The binder covered a surface of strands and adjoining loops on a DUF1488 domain-containing protein from Hyphomicrobiales. The binder was an antibody Fv, with each chain numbered sequentially.

Target: MMAISFPNTSRSYDPLKRCVRFWGYDSTFEISFYLAEDALQKFSPQPQMDEAVSLSVFDGNRKRIERAAHAAYERQRRSFYMLSKADF

Starting design: VH: QVQLQESGPGLVKPSETLSLTCTVSGGSISSSDSIWGWIRQPPGKGLEWIGSIFYTGSAYYNPSLKSRVTISVDTSKNQFSLKMNSMTAADTAVYYCARGRFAFTSSSGESTFVGFDYWGQGTLVTVSS VL: QSALTQPPSVSGAPGQRVAISCTGSSAFIFKDFGVHWYQQLPRTAPKLLIYGNNKRASGVPDRFSGSQSGTSASLVITGLQPEDEADYFCQSYDFNLRLNVFGTGTKVTVL

In silico complex, binder last:
């Protein structure tokens, strides 16, 4: 029985990796998730994604992103995940 | 300062249901960096984690107790609660509520759980035979 | 059955060093999940002392320190003082059972 929850609605942009970080929780086990630029581009194609646009696209697709994060955790429990367009 | 206070009956008959409430003051239960836990301690013995809940209602349970435990949260009252069915003498213990916390600065992938940093005073629950 | 095993008791004279071990199975990945330590004075609630293996909670004197190696963790008290007489519990996360586990507890006696 694998349950992951997302009570922390924070997210942060990493400009070097051009990804959005967010967090999931399995009780006291915190899991780091990163959403790659190619997934953001799949949700909202842009010639250039800065921090503000990336976070806005993330926020508009959070439920979909969290479902993909949950599925990845159910496949294999790890402390770190990079989600790409292939996960959507 | 965050303070936690347990409330509920101190005496429960065998086979009946224990119902306890933890009231949080000096802070909000709706904190995204917190998890709210129930831990018990039989007299003269060690600590046993019963379960924990996030303010969103997502609950996690000790597998050995899961079949008879329900933890719930009421954010409007700043409270979370424990219900434990089918009580026996082995369940006589001091019951604590506690806040667990996560640090904001985890960038390395290691766990950021920083322990249960605030505890209620505890309430003794005796199961009469 | 998931357990974090501690010695039942340790003792030392004032000013001495005592160490408390906390040992678990490979399901406890202390490097990743951390070991937390609690002090419980008589008839009181536990108080967080050390978190994340080696970090002191606010207000905890630097004579308290923690470490981990593999499946074993240690709490060390140097310069032992009479007010350190208490029960001490470690705590960590069993990855396989998704279970928060407290150690069996250690009574520290100051002679």
């Amino acid at each position: 029985m694998m349950a992951i929850s997302f009570p922390n609605t924070s997210r942060s942009y990493d400009p070097l990796k051009r990804c959005v970080r967010f967090w999931g929780y399995d009780s006291t086990f915190e899991i780091s998730f990163y959403l790659a630029e190619d997934a953001l581009q799949k949700f909202s194609p842009q010639p250039q994604m800065d921090e503000a646009v990336s976070l806005s696209v993330f926020d508009g697709n959070r439920k979909r992103i969290e479902r993909a994060a949950h599925a990845a955790y159910e496949r294999q429990r790890r402390s770190f995940y990079m989600l790409s367009k292939a996960d959507f | 300062q965050v303070q936690l206070q347990e409330s509920g009956p101190g005496l429960v008959k065998p086979s009946e249901t224990l119902s306890l409430t933890c009231t949080v003051s000096g802070g909000s239960i709706s904190s995204s960096d917190s998890i709210w836990g129930w831990i018990r301690q039989p007299p003269g013995k060690g600590l046993e984690w019963i379960g924990s809940i996030f303010y969103t209602g997502s609950a996690y349970y000790n597998p050995s107790l899961k079949s008879r435990v329900t933890i719930s949260v009421d954010t409007s009252k700043n409270q979370f609660s424990l219900k434990m069915n089918s009580m026996t003498a082995a369940d006589t213990a001091v019951y604590y509520c506690a806040r667990g916390r996560f640090a904001f600065t985890s960038s390395s992938g290691e766990s950021t759980f920083v322990g249960f940093d605030y505890w209620g005073q505890g309430t003794l629950v005796t199961v009469s035979s | 059955q998931s357990a974090l095993t501690q010695p039942p008791s340790v003792s030392g004279a004032p000013g001495q060093r005592v160490a408390i071990s906390c040992t678990g199975s490979s399901a406890f990945i202390f490097k990743d999940f951390g070991v937390h330590w609690y002090q419980q004075l008589p008839r009181t609630a536990p108080k967080l002392l050390i978190y994340g293996n080696n970090k002191r909670a606010s207000g905890v004197p630097d004579r308290f320190s923690g470490s981990q190696s593999g499946t074993s963790a240690s709490l060390v008290i140097t310069g032992l003082q009479p007010e350190d007489e208490a029960d001490y519990f470690c705590q960590s996360y069993d990855f396989n059972l998704r279970l928060n586990v407290f150690g069996t507890g250690t009574k520290v006696t100051v002679l």

Binder residues are marked VH or VL, and unmarked residues belong to the target. In the starting design, VH lay over S5, P7 and the stretch from Y25 to E30, while VL met A3, D26 to F29, and R77. All structures and outcomes were computed, and no affinity was measured.

## Candidate 1

With VH T112D/VL F33L in place, the binder was predicted to bind worse than the starting design. VH T112 in CDR-H3 had hydrogen-bonded to E30, whereas aspartate lost that bond and brought two negative charges together, a plausible penalty. VL L33 still packed against F29.

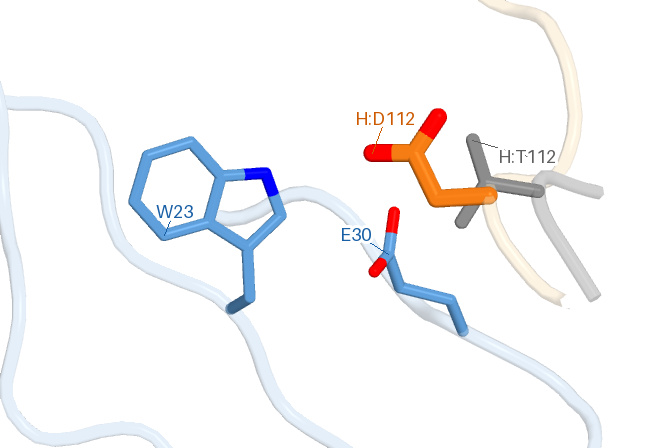
VH T112D near target W23 and E30, with the old side chain gray, the new one orange and target residues blue. Here and below, any dashes link polar atoms that lie close in one sampled model; only those that persist from model to model count as bonds in the text.

## Candidate 2

VH F54Y/VL R98K was predicted to be far looser than the running best. VH F54 in CDR-H2 had rested against P7 and Y25. VL R98 in CDR-L3 had formed a salt bridge with D26 and a hydrogen bond to the A3 backbone. Lysine keeps the charge but offers fewer bonding geometries. No reliable pose emerged to test that explanation.

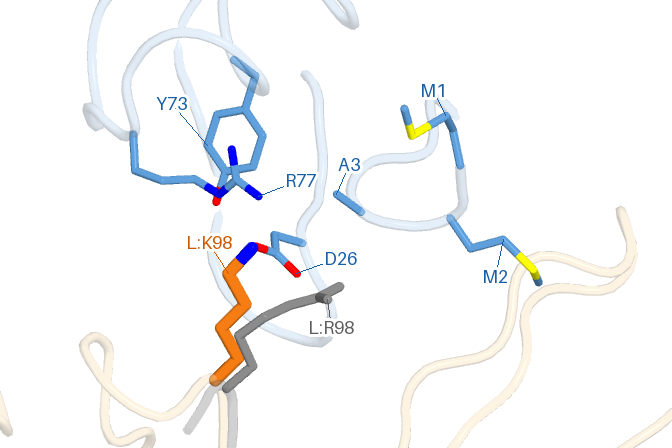
VL R98K near target A3, D26 and R77.

## Candidate 3

Swapping in VH F102Y/VL Y93F gave a much weaker predicted binder, with an uncertain pose. One substitution added a hydroxyl to a CDR-H3 ring lying against Y25, T28 and E30. The other removed the hydroxyl through which VL Y93 could bond to R77. Either might have been costly.

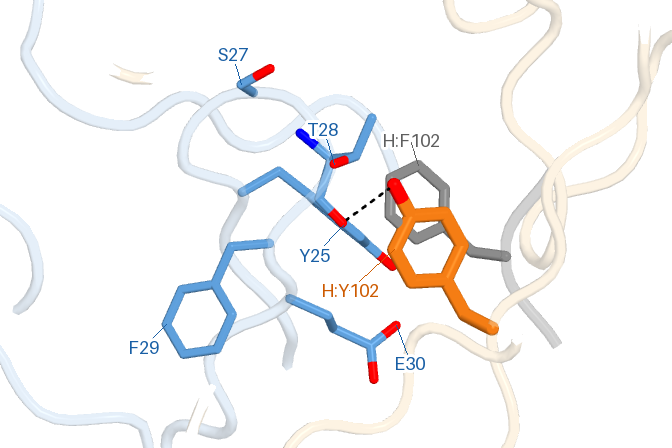
VH F102Y near target Y25, T28 and E30.

## Candidate 4

With VH F102S/S106G, modelled binding was far worse and the binder could not be placed reliably. VH S106 had only grazed R21, so losing the broad ring of VH F102 seemed the likelier cause, although glycine could also have loosened the loop.

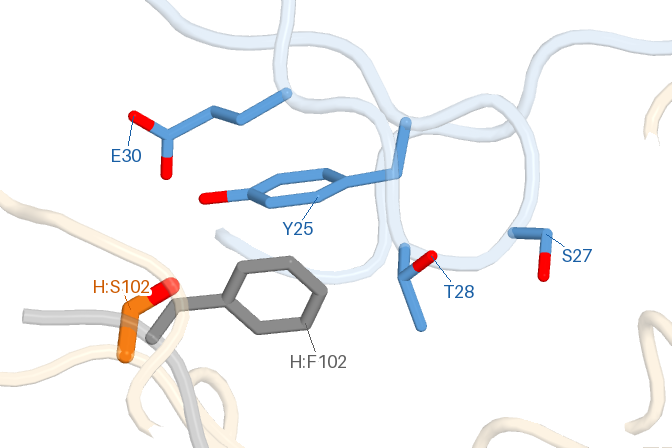
VH F102S, laid onto the earlier design's pose, near target Y25, T28 and E30.

## Candidate 5

VH D33Y/Y60F was predicted to be tighter and became the running best. In CDR-H1, VH Y33 brushed N8 and S10, where aspartate had made no steady contact. VH F60 gave up hydrogen bonds to S5 and the Y25 backbone but packed against S5, D26 and S27. VH S58 now bonded to S5, and VH S32 to the P7 backbone, perhaps compensating. Neither substitution could be credited alone.

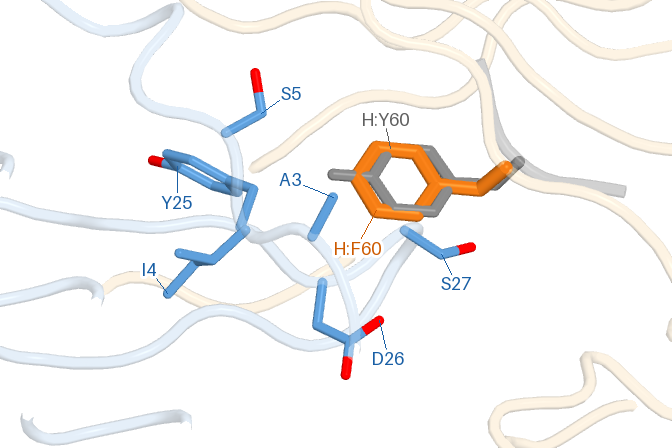
VH Y60F near target S5, Y25, D26 and S27.

## Candidate 6

Introducing VH I35F/VL F95I produced a much weaker predicted binder without a dependable pose. VH I35 had sat against S27, where a ring may have been too bulky. VL F95 had packed against F29 and R77, flat partners that probably suited an aromatic ring better than a branched side chain.

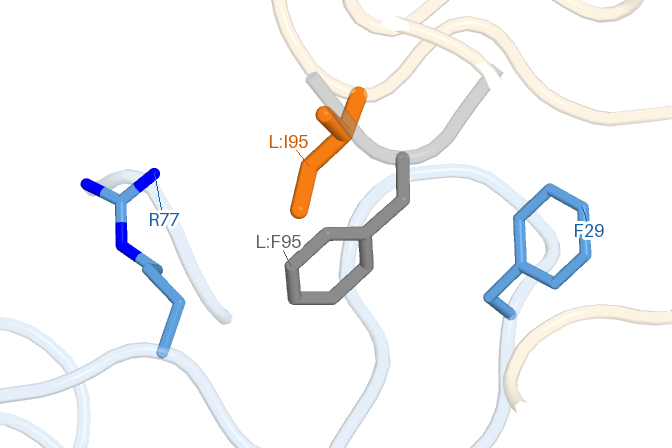
VL F95I near target F29 and R77.

## Candidate 7

With VH S111F/F113Y in place, predicted binding was far worse. VH F111 traded a hydrogen bond to E30 for packing against N8, S10 and W23. VH Y113 still met T28, but VL N100 stopped packing there. These shifts did not clearly explain so large a decline.

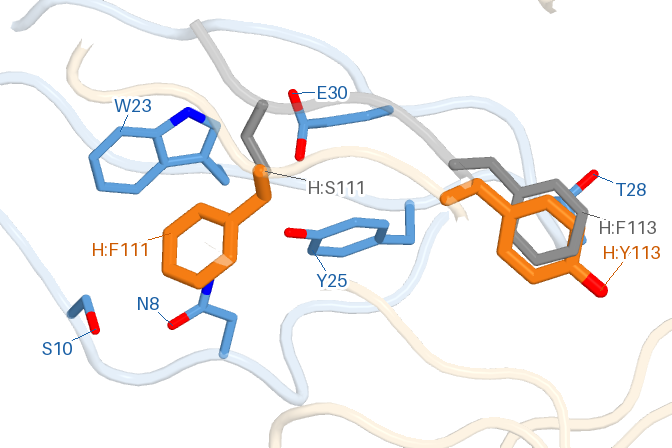
VH S111F/F113Y near target N8, S10, W23, T28 and E30.

## Candidate 8

VH F113L/VL F95Y was expected to be far looser than the running best, and its pose was unresolved. Leucine removed the ring lying on T28, while tyrosine added a polar group beside F29 and R77. Both sites may have preferred phenylalanine, but their effects were not separated.

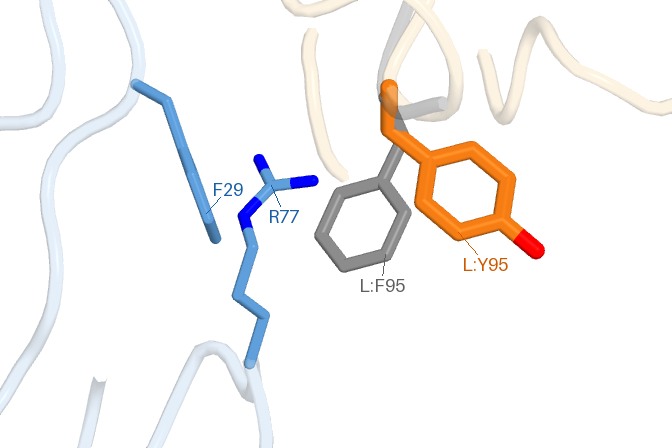
VL F95Y, laid onto the earlier design's pose, near target F29 and R77.

## Candidate 9

Swapping in VH F60Y/S111Y left predicted binding about the same, so the running best stayed. VH Y60 recovered hydrogen bonds to S5 and the Y25 backbone. VH Y111 packed against N8 and W23 and reached E30 through its backbone. A ring could therefore be accommodated here, casting some suspicion on VH F113Y in candidate 7.

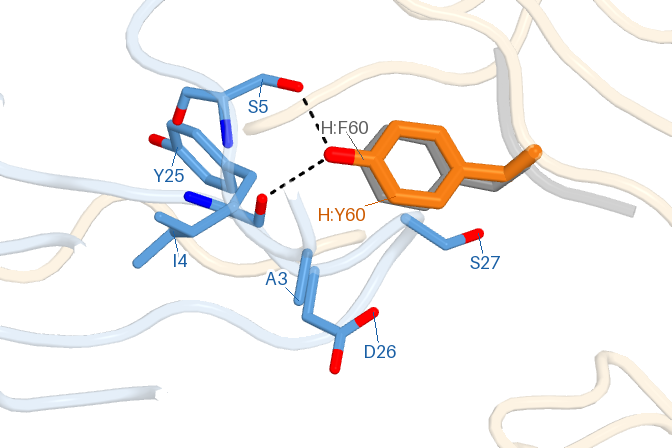
VH F60Y near target S5, Y25, D26 and S27.

## Candidate 10

With VH T56Q/F60N, the binder was modelled as binding far worse. VH Q56 kept the contact with P7. VH N60 bonded to the S27 backbone but no longer covered S5 or D26, and VL lost hydrogen bonds to R77 and A3. One new polar contact probably could not replace an aromatic surface.

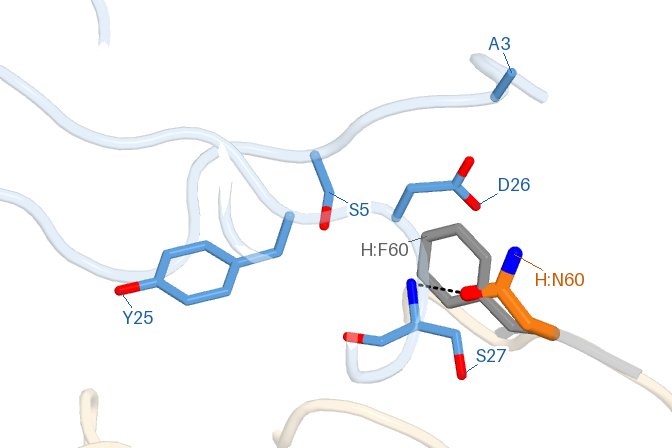
VH F60N near target S5, D26 and S27.

## Candidate 11

VH F54Y/F102Y was predicted to be far looser and yielded no trustworthy pose. Both phenylalanines had packed against Y25. Each substitution had now accompanied a large decline twice, suggesting little room for hydroxyls around Y25, though neither was tested alone.

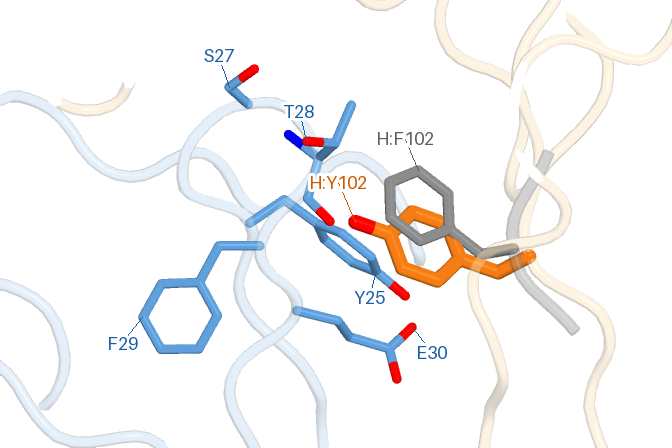
VH F102Y, laid onto the earlier design's pose, near target Y25, T28 and E30.

## Candidate 12

Introducing VH Y33W/VL Y93P made a much weaker predicted binder. VH W33 packed more fully against N8 and S10, but CDR-H2 lost contacts with S5 and P7. VL P93 still touched F29 but lacked the tyrosine's hydrogen bonds to D26 and R77, and may also have distorted CDR-L3.

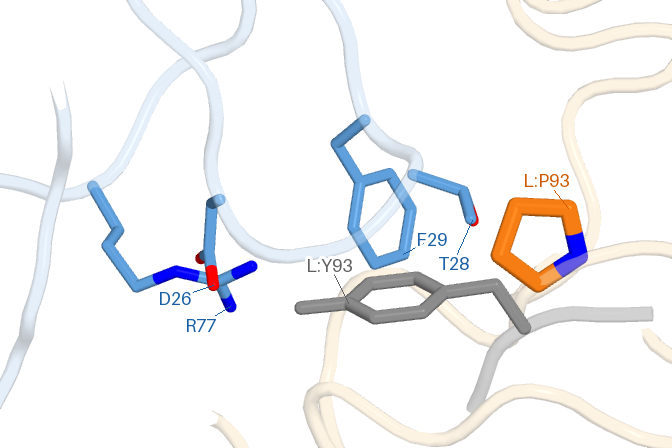
VL Y93P near target D26, F29 and R77.

## Candidate 13

With VH T56S alone, predicted binding improved, and the substitution was carried forward. Threonine had packed against P7, whereas serine only skimmed S5. A few other contacts lapsed, but the backbone of VH S108 and G109 gained hydrogen bonds to S12, N8 and S10. Removing a methyl group may have let the binder settle differently, to the benefit of CDR-H3.

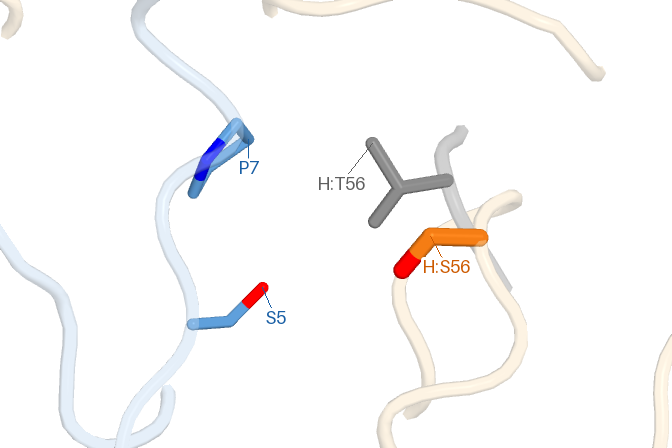
VH T56S near target S5 and P7.

## Candidate 14

VH S58F/VL F95L was expected to be far looser than the running best, with no credible pose. VH S58 in CDR-H2 had lightly touched S5 and was replaced by a large ring. Leucine removed the ring that VL F95 had laid against F29, R77 and R78. Either could have disrupted the fit.

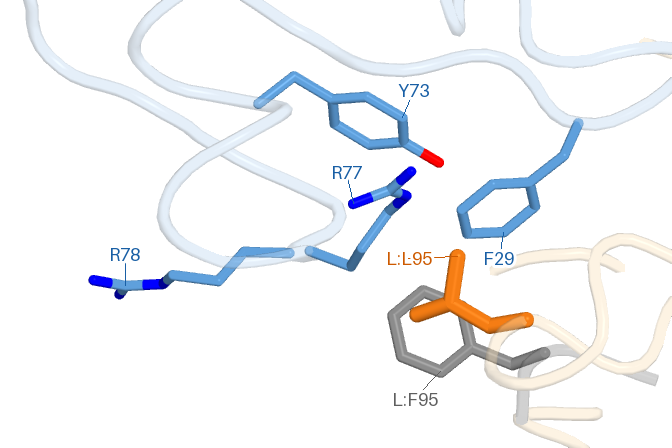
VL F95L near target F29, R77 and R78.

## Candidate 15

Swapping in VH S58F alone also gave a much weaker predicted binder that could not be positioned reliably. Despite serine's slight contact with S5, there was probably no space for a ring. This substitution sufficed to explain candidate 14, leaving the effect of VL F95L unknown.

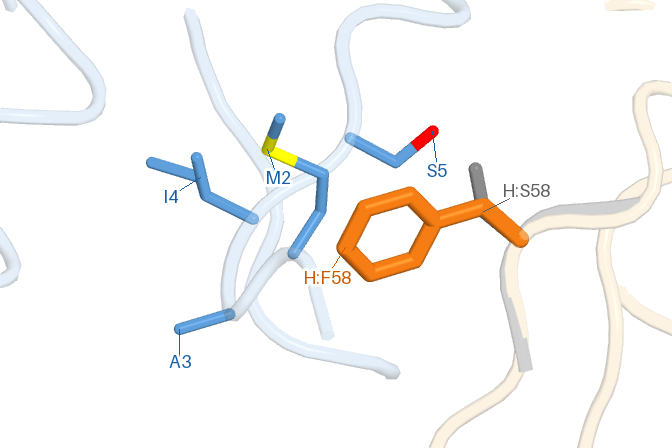
VH S58F, laid onto the earlier design's pose, near target M2, A3, I4 and S5.

## Candidate 16

With VH E110Q/VL F33R in place, the binder was predicted to bind better and became the running best. VH Q110 kept its packing against W23 and E30, and replaced a like-charge pairing with a hydrogen bond to E30. VL R33 in CDR-L1 still lay against F29 and added a bond to the E30 backbone. Both plausibly suited this acidic site, though their shares were unknown.

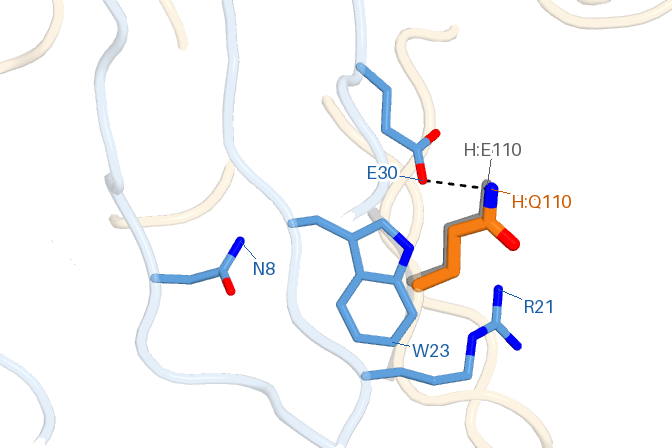
VH E110Q near target R21, W23 and E30.

## Candidate 17

VH T112Q/F113L was predicted to be far looser and was not kept. The longer VH Q112 lost threonine's hydrogen bond and scarcely reached E30. VH L113 still met T28, but VH Q110 stopped packing against E30. New bonds from VH S111 to Y25 and E30 apparently did not compensate.

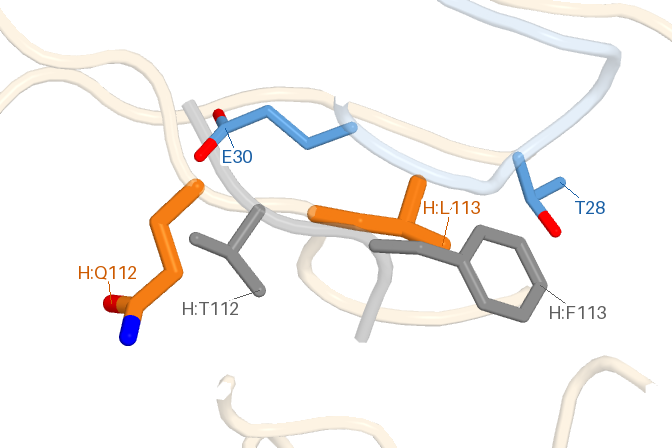
VH T112Q/F113L near target T28 and E30.

## The final design

Candidate 16 was the best overall, carrying VH D33Y/T56S/Y60F/E110Q and VL F33R. Its modelled interface was confident, and its predicted binding was far better than that of the starting design.

Final design: VH: QVQLQESGPGLVKPSETLSLTCTVSGGSISSSYSIWGWIRQPPGKGLEWIGSIFYSGSAFYNPSLKSRVTISVDTSKNQFSLKMNSMTAADTAVYYCARGRFAFTSSSGQSTFVGFDYWGQGTLVTVSS VL: QSALTQPPSVSGAPGQRVAISCTGSSAFIFKDRGVHWYQQLPRTAPKLLIYGNNKRASGVPDRFSGSQSGTSASLVITGLQPEDEADYFCQSYDFNLRLNVFGTGTKVTVL

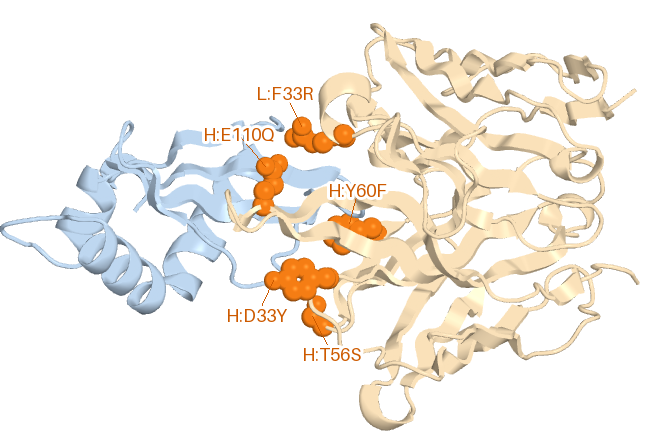
The whole final complex, with the target pale blue, the binder pale orange and side chains that differ from the start as orange spheres.

## What the target wanted

The predictions favored aromatic cover around the Y25 to F29 stretch: phenylalanine at VH 54, 102 and 113 and VL 95, and phenylalanine or tyrosine at VH 60. Polar anchors accompanied this packing, with VL Y93 and R98 engaging D26, and VL N100 bonding to S27 and T28. Around E30, they favored neutral or positive hydrogen-bond donors, namely VH Q110, VH T112 and VL R33. Serine suited VH 56 and 58, beside S5.

The predictions argued against a ring at VH 58 and, less directly, against acidic side chains near E30, shrinking the central rings, or adding hydroxyls at VH 54 and 102. Only VH T56S and S58F were tested singly, so the other preferences remained inferences from paired substitutions.